# Shaping a nanobody against an ankyrin repeat protein

The starting design is a nanobody that sits against helices and adjoining loops of an ankyrin repeat domain-containing protein from Parelaphostrongylus tenuis. All structures and binding outcomes here come from computation, not measurement.

Target sequence: MTASDLKTQPLRKAAFFNDVQSIAQLIEAGRSLYEQDMHGNTAFLISTMLGHREATALLLAHNAPVKVKNCDGWNPLIEAVSYGDRQIMTEVLRKLKTQSRMGPS

Starting nanobody: QVQLQESGGGLVQAGGSLRLSCVASGRTEDIDIMVWFRQAPGKERKFVAAIQGGRTRYAESVKGRFTISRDNAKNTVHLQMNSLKPEDTAVYYCHSISSSTGDEYWGKGTQVTVSS

Structure prediction before any mutation:
Amino acid sequence: MTASDLKTQPLRKAAFFNDVQSIAQLIEAGRSLYEQDMHGNTAFLISTMLGHREATALLLAHNAPVKVKNCDGWNPLIEAVSYGDRQIMTEVLRKLKTQSRMGPS
Amino acid sequence: QVQLQESGGGLVQAGGSLRLSCVASGRTEDIDIMVWFRQAPGKERKFVAAIQGGRTRYAESVKGRFTISRDNAKNTVHLQMNSLKPEDTAVYYCHSISSSTGDEYWGKGTQVTVSS
Repeated sequence: MTASDLKTQPLRKAAFFNDVQSIAQLIEAGRSLYEQDMHGNTAFLISTMLGHREATALLLAHNAPVKVKNCDGWNPLIEAVSYGDRQIMTEVLRKLKTQSRMGPS
Repeated sequence: QVQLQESGGGLVQAGGSLRLSCVASGRTEDIDIMVWFRQAPGKERKFVAAIQGGRTRYAESVKGRFTISRDNAKNTVHLQMNSLKPEDTAVYYCHSISSSTGDEYWGKGTQVTVSS
């Protein structure tokens, strides 16, 4: 990924394609985990919706917000449960408890 | 606190149907998602179906045969199980999750046995 790509490529696009290398590089370059598209989707919400386990795990490791909803009020919990990946579900639930006590801001 | 109680399990012939119910009591206004899991003897507990705000999801092994539904007025979730197979034999657990707090609640389970 070029220096120009690091400045212009959205984190959510890397999440859409399960591009874990680009996700890591974009996060290291300071891209916000709170960036939302015109539908209110974050990179984390996109990766969970598409079943991208590696991207989802990486975003969780960087403390991506899990209490996010898109413009339709949709959140990642039902997808996390439905994929049957206990590690991802456990991490989402753990972060829900932690982020809930501090509240979204 | 939320308490979950399953009912409707039993013995049924292959090809038959059962309808499970899970009644939630206590602080039910915090419940966001209702889930059915099942556990066959000696196996791990596995996802069956979930419902959240009108959205539903199913395990691939039950799609087209099982239907999850929710009656919020009665704080009840149902699992309609059609075209049952011996491999559907398991204890079925009701599970709920608060998406705002991450708190989880489990029922005690109801046995479903499908004979050939």

Numbering is sequential along each chain. The binder's I33, V35, F37 and F47 gather around target V81. Its second binding loop, CDR2, covers target I78, while CDR3 reaches target L77 and L93. Each trial mutates the parent, meaning the best binder so far, and only improvements are carried forward.

## CDR2 and its surroundings

Problem 1. Binder A50 rests against target I78. Does A50G bring stronger predicted binding than the parent's?

Solution. Yes, stronger binding is predicted, and A50G is kept. Glycine only grazes I78, but binder Q52 and R55 gain hydrogen bonds to the target backbone at I78 and N75, respectively. Removing the methyl group probably lets the loop settle.

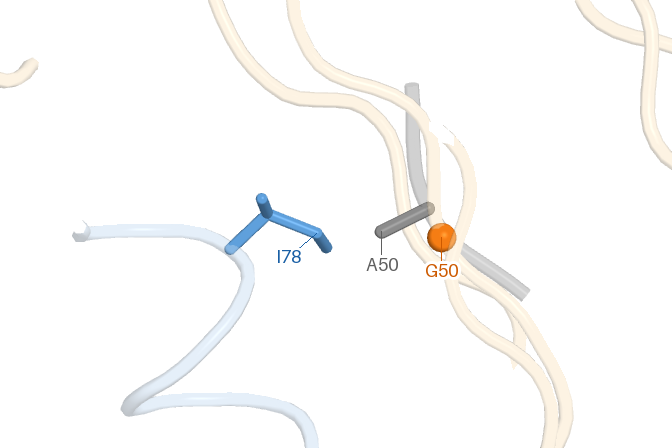
A50G beside target I78, with the old side chain gray, the new one orange and target residues blue. In every panel, a dashed line is a polar contact in that particular model; some don't hold up in repeat predictions, and the text doesn't count them.

Problem 2. Binder V35 touches target V81, D103 brushes target K97, and Q52 hydrogen-bonds to target N75 and the I78 backbone. Does the V35L, Q52D, D103S variant retain, exceed or fall short of the parent's predicted binding?

Solution. It falls far short, with no reliable bound arrangement. The shorter, charged aspartate may break glutamine's bonds, but no mutation can be blamed individually.

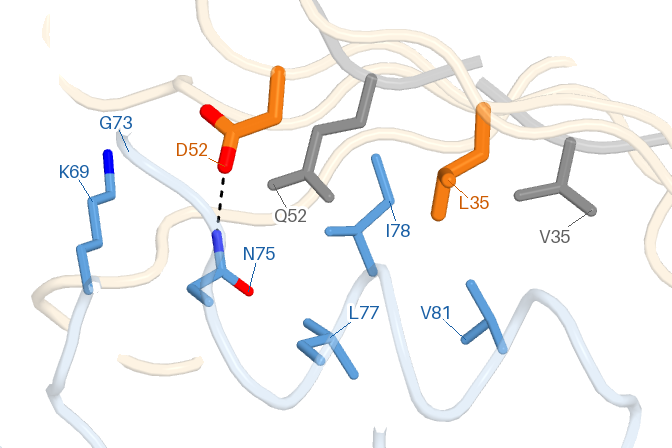
Q52D and V35L near target N75, I78 and V81.

Problem 3. Besides its hydrogen bonds, binder Q52 presses against target I78. Is predicted binding up, down or flat with Q52E?

Solution. Down. Glutamate keeps the bond to target N75 but loses its hold on I78, and binder R55 loses its links to target N75 and E79. Unlike glutamine, charged glutamate cannot donate a side-chain hydrogen bond, which may explain the loss.

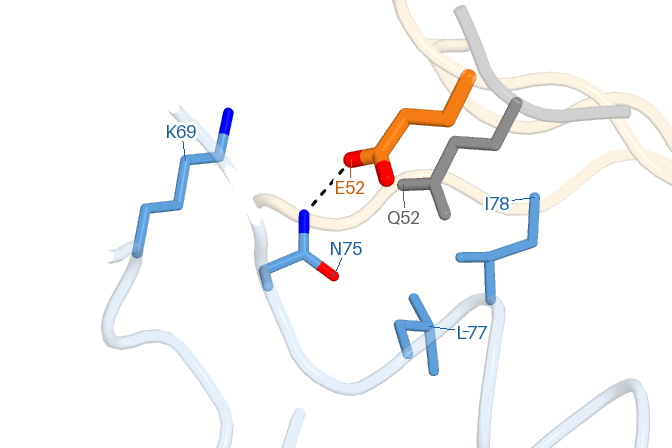
Q52E beside target N75 and I78.

Problem 4. Is Q52R, replacing the same glutamine at target N75 and I78, expected to weaken or strengthen the grip?

Solution. It greatly weakens the predicted grip, and no convincing complex emerges. Arginine can donate hydrogen bonds, but its length and charge probably suit this site poorly.

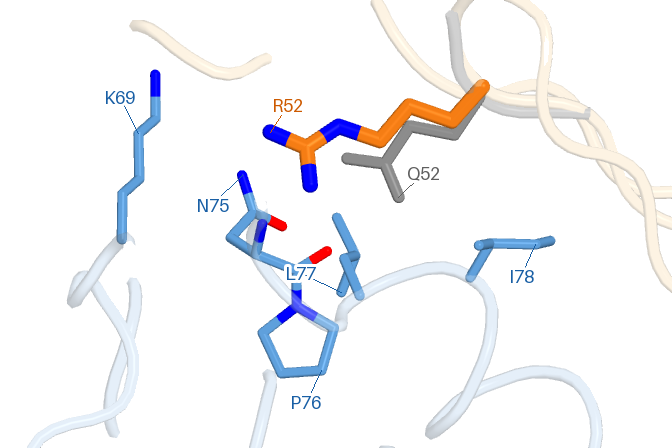
Q52R overlaid on the parent's pose, near target K69, N75 and I78.

Problem 5. Binder R55 lies against target W74, bonds to the N75 backbone and forms a salt bridge with E79. Does R55W bring stronger predicted binding?

Solution. No, predicted binding weakens. Tryptophan keeps only the W74 contact, and binder Q52 loses its bond to target I78. Aromatic packing apparently cannot replace arginine's polar links.

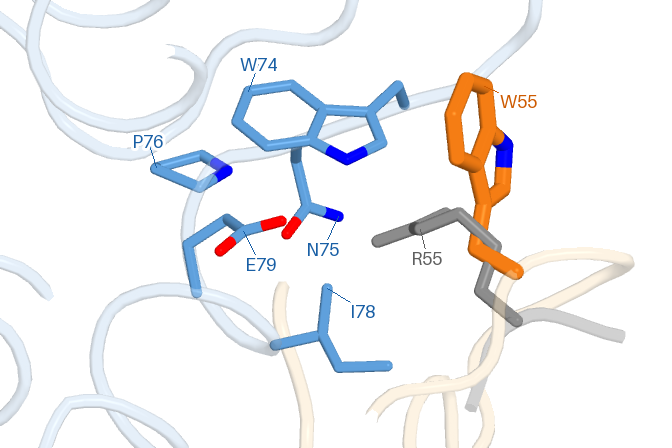
R55W beside target W74, N75 and E79.

Problem 6. Q52G removes the binder side chain that meets target N75 and I78. Does this variant retain, exceed or fall short of the parent's modelled binding?

Solution. It falls far short and cannot be placed reliably on the target. The glutamine's contacts seem to help anchor the loop.

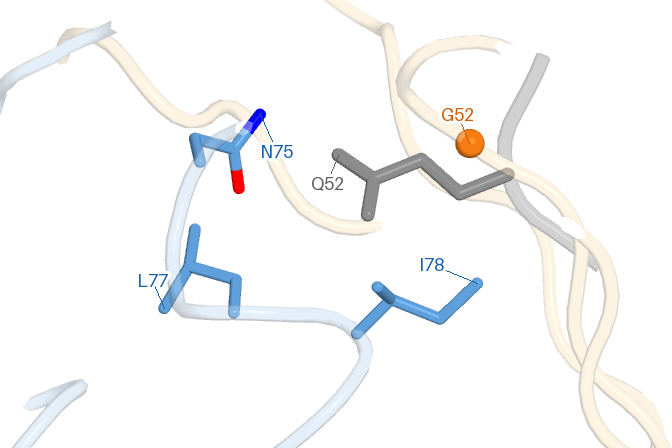
Q52G beside target N75, L77 and I78.

## CDR3 and the neighbouring loops

Problem 7. Binder T101 skims target L96 and K97. Is predicted binding up, down or flat with T101Q?

Solution. Flat, so the parent stays. Glutamine only brushes K97, suggesting a peripheral position. A new salt bridge from binder D103 to target K97 brings no clear benefit.

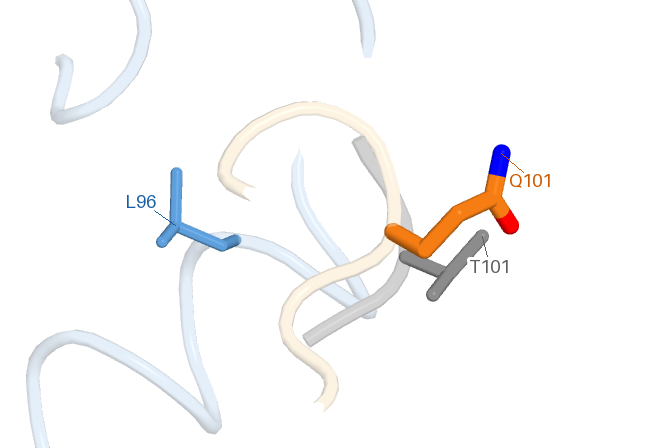
T101Q beside target L96.

Problem 8. Binder Q52 bonds to target N75 and I78, S99 grazes target K67, L77 and L96, and G102 skims target L93, L96 and K97. Do Q52Y, S99F and G102S together weaken or strengthen the predicted grip?

Solution. They are predicted to weaken it sharply, leaving the binding geometry uncertain. All three add bulk, so crowding is plausible, though its source is unresolved.

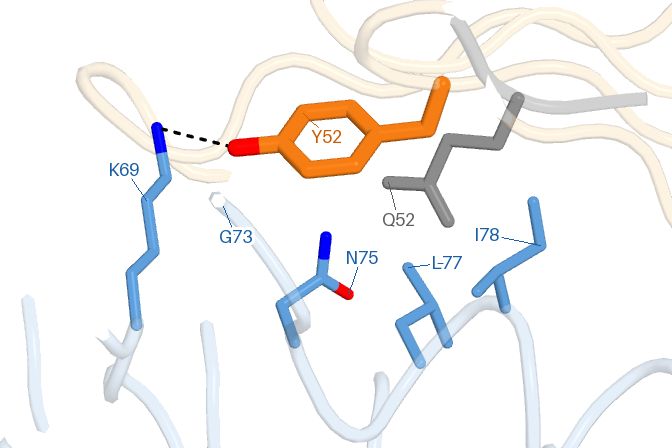
Q52Y near target K69, N75 and I78.

Problem 9. Binder I33 touches target L77, I78 and V81, Q52 holds target N75 and I78, and S100 makes a backbone hydrogen bond with target K67. Do I33M, Q52Y and S100R bring stronger predicted binding?

Solution. No, predicted binding is far weaker, with no dependable placement. Losing Q52 could be enough, judging by its single mutations, but the other changes may contribute.

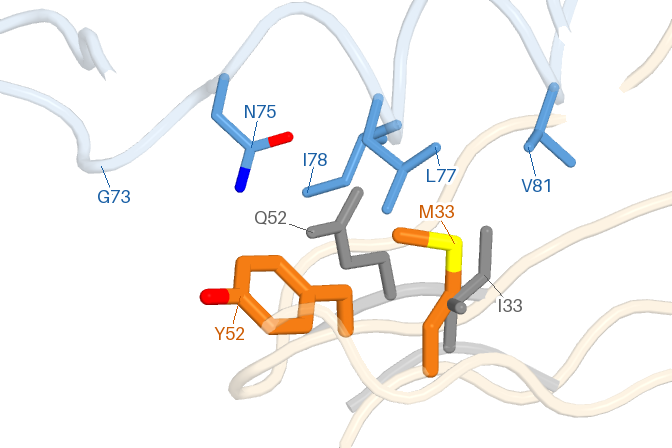
Q52Y and I33M near target N75, I78 and V81.

Problem 10. Binder G102 lies lightly against target L93, L96 and K97. Does G102Q retain, exceed or fall short of the parent's computed binding?

Solution. It falls far short, and no trustworthy complex results. Although glycine touches little, the loop may need its small size or backbone flexibility.

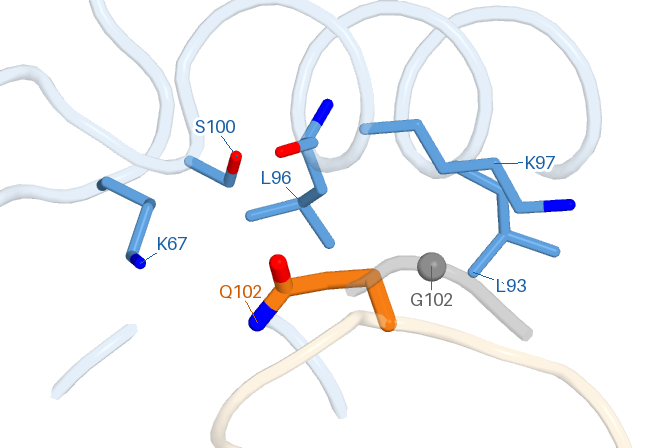
G102Q near target L93, L96 and K97.

Problem 11. Binder E104 leans on target L93. Is predicted binding up, down or flat with E104D?

Solution. Up, and E104D joins the parent. Aspartate still touches L93 and adds a salt bridge with target K97, while binder F37 trades target V81 for M89. The shorter side chain probably positions the same charge better.

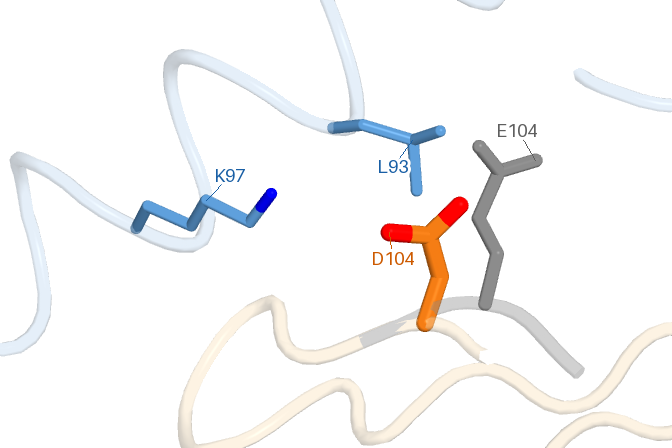
E104D beside target L93 and K97.

## The loops around target L77 and I78

Problem 12. Binder I33 now rests on target L77. Is I33L expected to weaken or strengthen the grip?

Solution. It weakens the predicted grip. Leucine reaches target L77, I78 and V81, and binder I97 gains contact with target L77, so the contacts do not explain the decline.

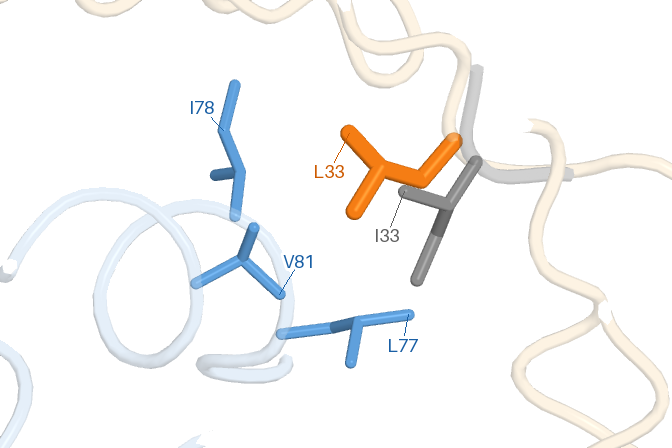
I33L beside target L77, I78 and V81.

Problem 13. Binder Q52 bonds to target N75 and I78, H95 brushes target M89 and L93, and S99 grazes target K67, L77 and L96. Do Q52L, H95W and S99Q bring stronger predicted binding?

Solution. No, predicted binding drops steeply. Tryptophan meets target V81, M89 and L93, and the new glutamine bonds to target N75. Leucine touches N75 and I78 without hydrogen bonding, a loss that may outweigh those additions, although the effects cannot be separated.

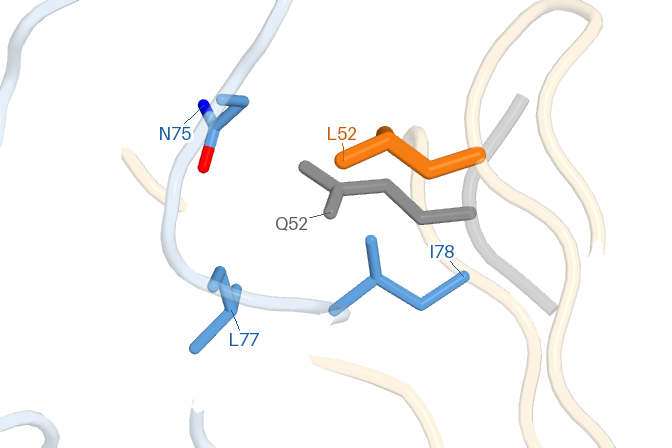
Q52L beside target N75, L77 and I78.

Problem 14. With D104 in the parent, binder Q52 still bonds to target N75 and I78. Is predicted binding up, down or flat with Q52E in this setting?

Solution. Down, by a wide margin. Glutamate again keeps only the N75 bond, binder R55 loses its polar links, and binder I97 leaves target L93. The acid appears to unsettle contacts beyond its own.

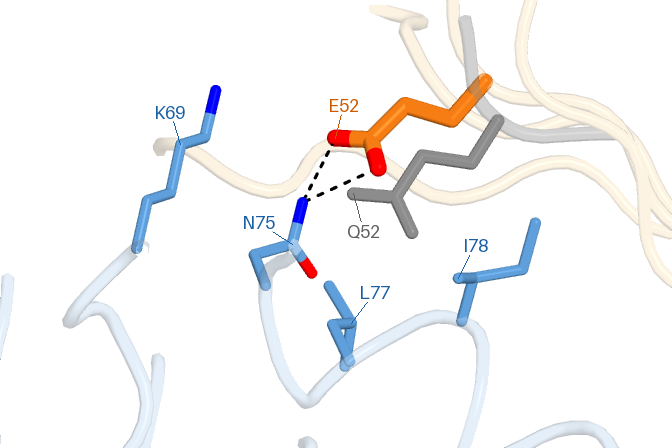
Q52E near target K69, N75 and I78.

Problem 15. Binder I33 touches target L77, S99 skims target K67, L77 and L96, and S100 has a backbone bond with target K67. Do I33L, S99L and S100D together weaken or strengthen the predicted grip?

Solution. They are predicted to strengthen it, and all three are kept. Binder L33 spans target L77, I78 and V81, while L99 rests on target N75, which loses its bond to binder Q52. Binder D100 keeps the backbone bond, and its charge may suit the target lysine. Since I33L alone lowers predicted binding, the gain probably depends on one or both accompanying mutations.

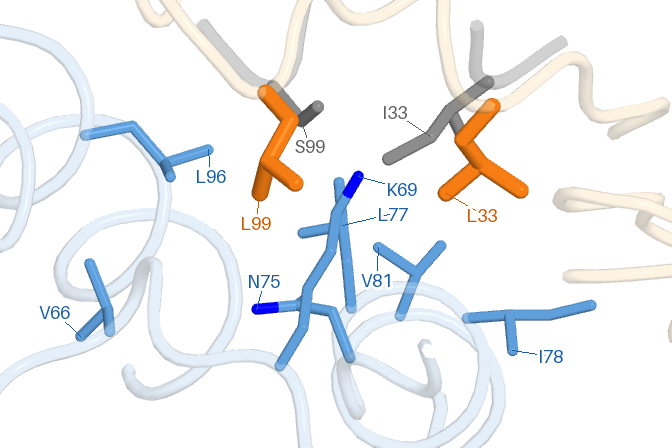
S99L and I33L near target N75, L77, I78 and V81.

## The CDR2 arginines and CDR3

Problem 16. Binder R57 touches target I78 and S82 and pairs with E79, I97 meets target L77 and L93, and S98 grazes target L96. Does the R57K, I97V, S98V variant retain, exceed or fall short of the parent's predicted binding?

Solution. It roughly retains it and is not adopted. Lysine keeps I78 and S82 but loses E79, binder V97 keeps both partners, and V98 makes no lasting contact. That salt bridge may be dispensable, unless the other mutations compensate.

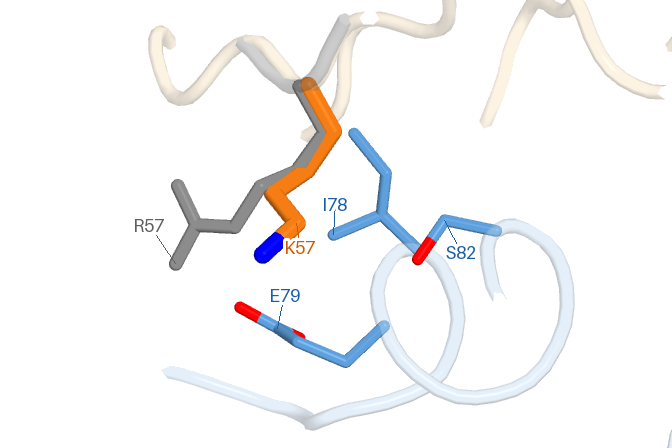
R57K beside target I78, E79 and S82.

Problem 17. Binder R55 engages target W74, N75 and E79, while T101 and G102 both brush target L96 and K97. Is predicted binding up, down or flat with R55F, T101W and G102Q?

Solution. Far down, with no credible bound position. An aromatic at 55 and glutamine at 102 each hurt an earlier parent, so either may contribute here. The effect of T101W is unknown.

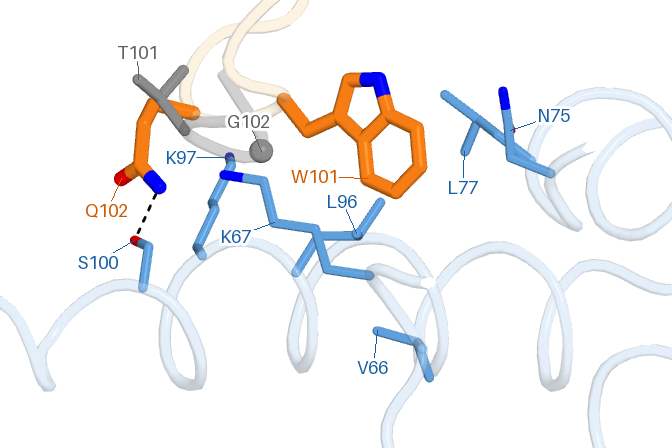
T101W and G102Q near target K67, L96 and K97.

Problem 18. Binder H95 makes glancing contact with target M89. Is H95R expected to weaken or strengthen the grip?

Solution. Neither: the predicted grip is essentially unchanged, and the parent stays. Arginine only skims target M89 and L93, which offer no opposite charge. Binder L99 gains target K69 while F37 loses target M89, perhaps an even trade.

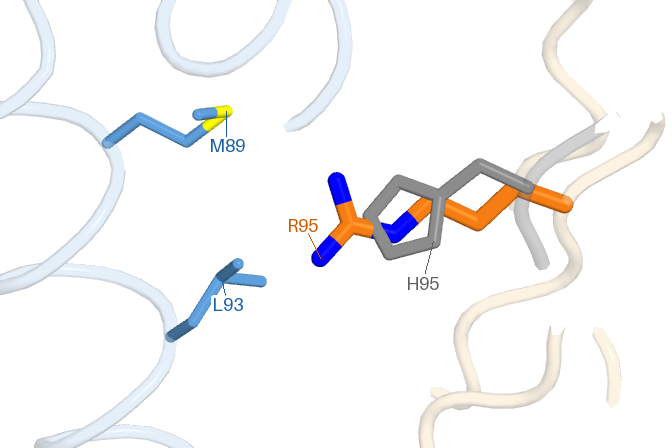
H95R beside target M89 and L93.

Problem 19. Binder I97 sits against target L77 and L93. Does I97L bring stronger predicted binding?

Solution. No, predicted binding weakens. Leucine keeps both partners, so the contacts give no clear reason. Branching next to the backbone, shared by isoleucine and the valine tolerated in trial 16, may fit better.

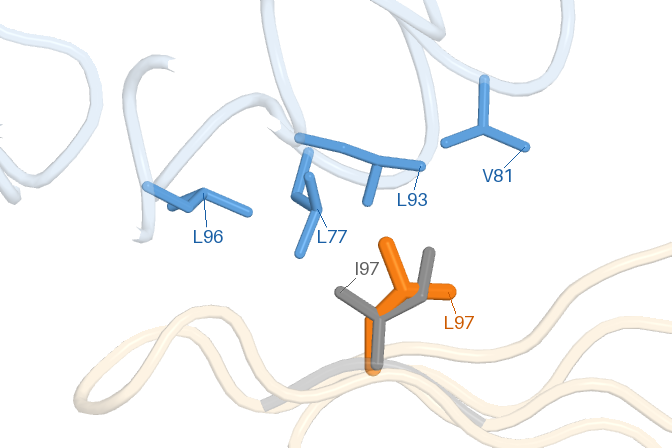
I97L near target L77, V81 and L93.

## The whole interface

The best design comes from trial 15 and carries I33L, A50G, S99L, S100D and E104D. Its predicted binding is far better than the starting design's, and its interface is modelled with confidence.

Final nanobody: QVQLQESGGGLVQAGGSLRLSCVASGRTEDIDLMVWFRQAPGKERKFVAGIQGGRTRYAESVKGRFTISRDNAKNTVHLQMNSLKPEDTAVYYCHSISLDTGDDYWGKGTQVTVSS

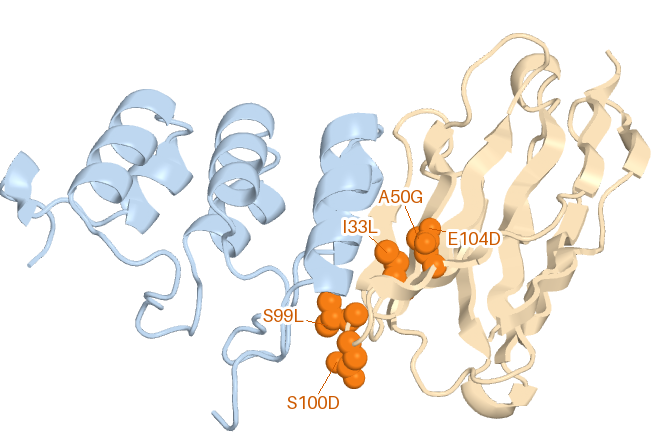
The final complex, with the target pale blue, the binder pale orange and side chains that differ from the start as orange spheres.

The predictions favor a hydrophobic centre, with binder L33, V35, F37, F47 and I97 covering target L77, I78, V81, M89 and L93. Leucine at 33 is favored only in combination with L99 and D100. Opposite charges line the rim, where binder R55 and R57 meet target E79, E44 meets target R86, and the short acid D104 meets target K97.

In CDR2, the predictions favor glycine at 50, glutamine at 52 and arginine at 55, a combination that hydrogen-bonds to the target backbone. In CDR3 they favor keeping glycine at 102, while 95 and 101 allow some variation. They argue against replacing Q52, putting an aromatic at 55 or leucine at 97, and assuming that extra contacts always improve predicted binding.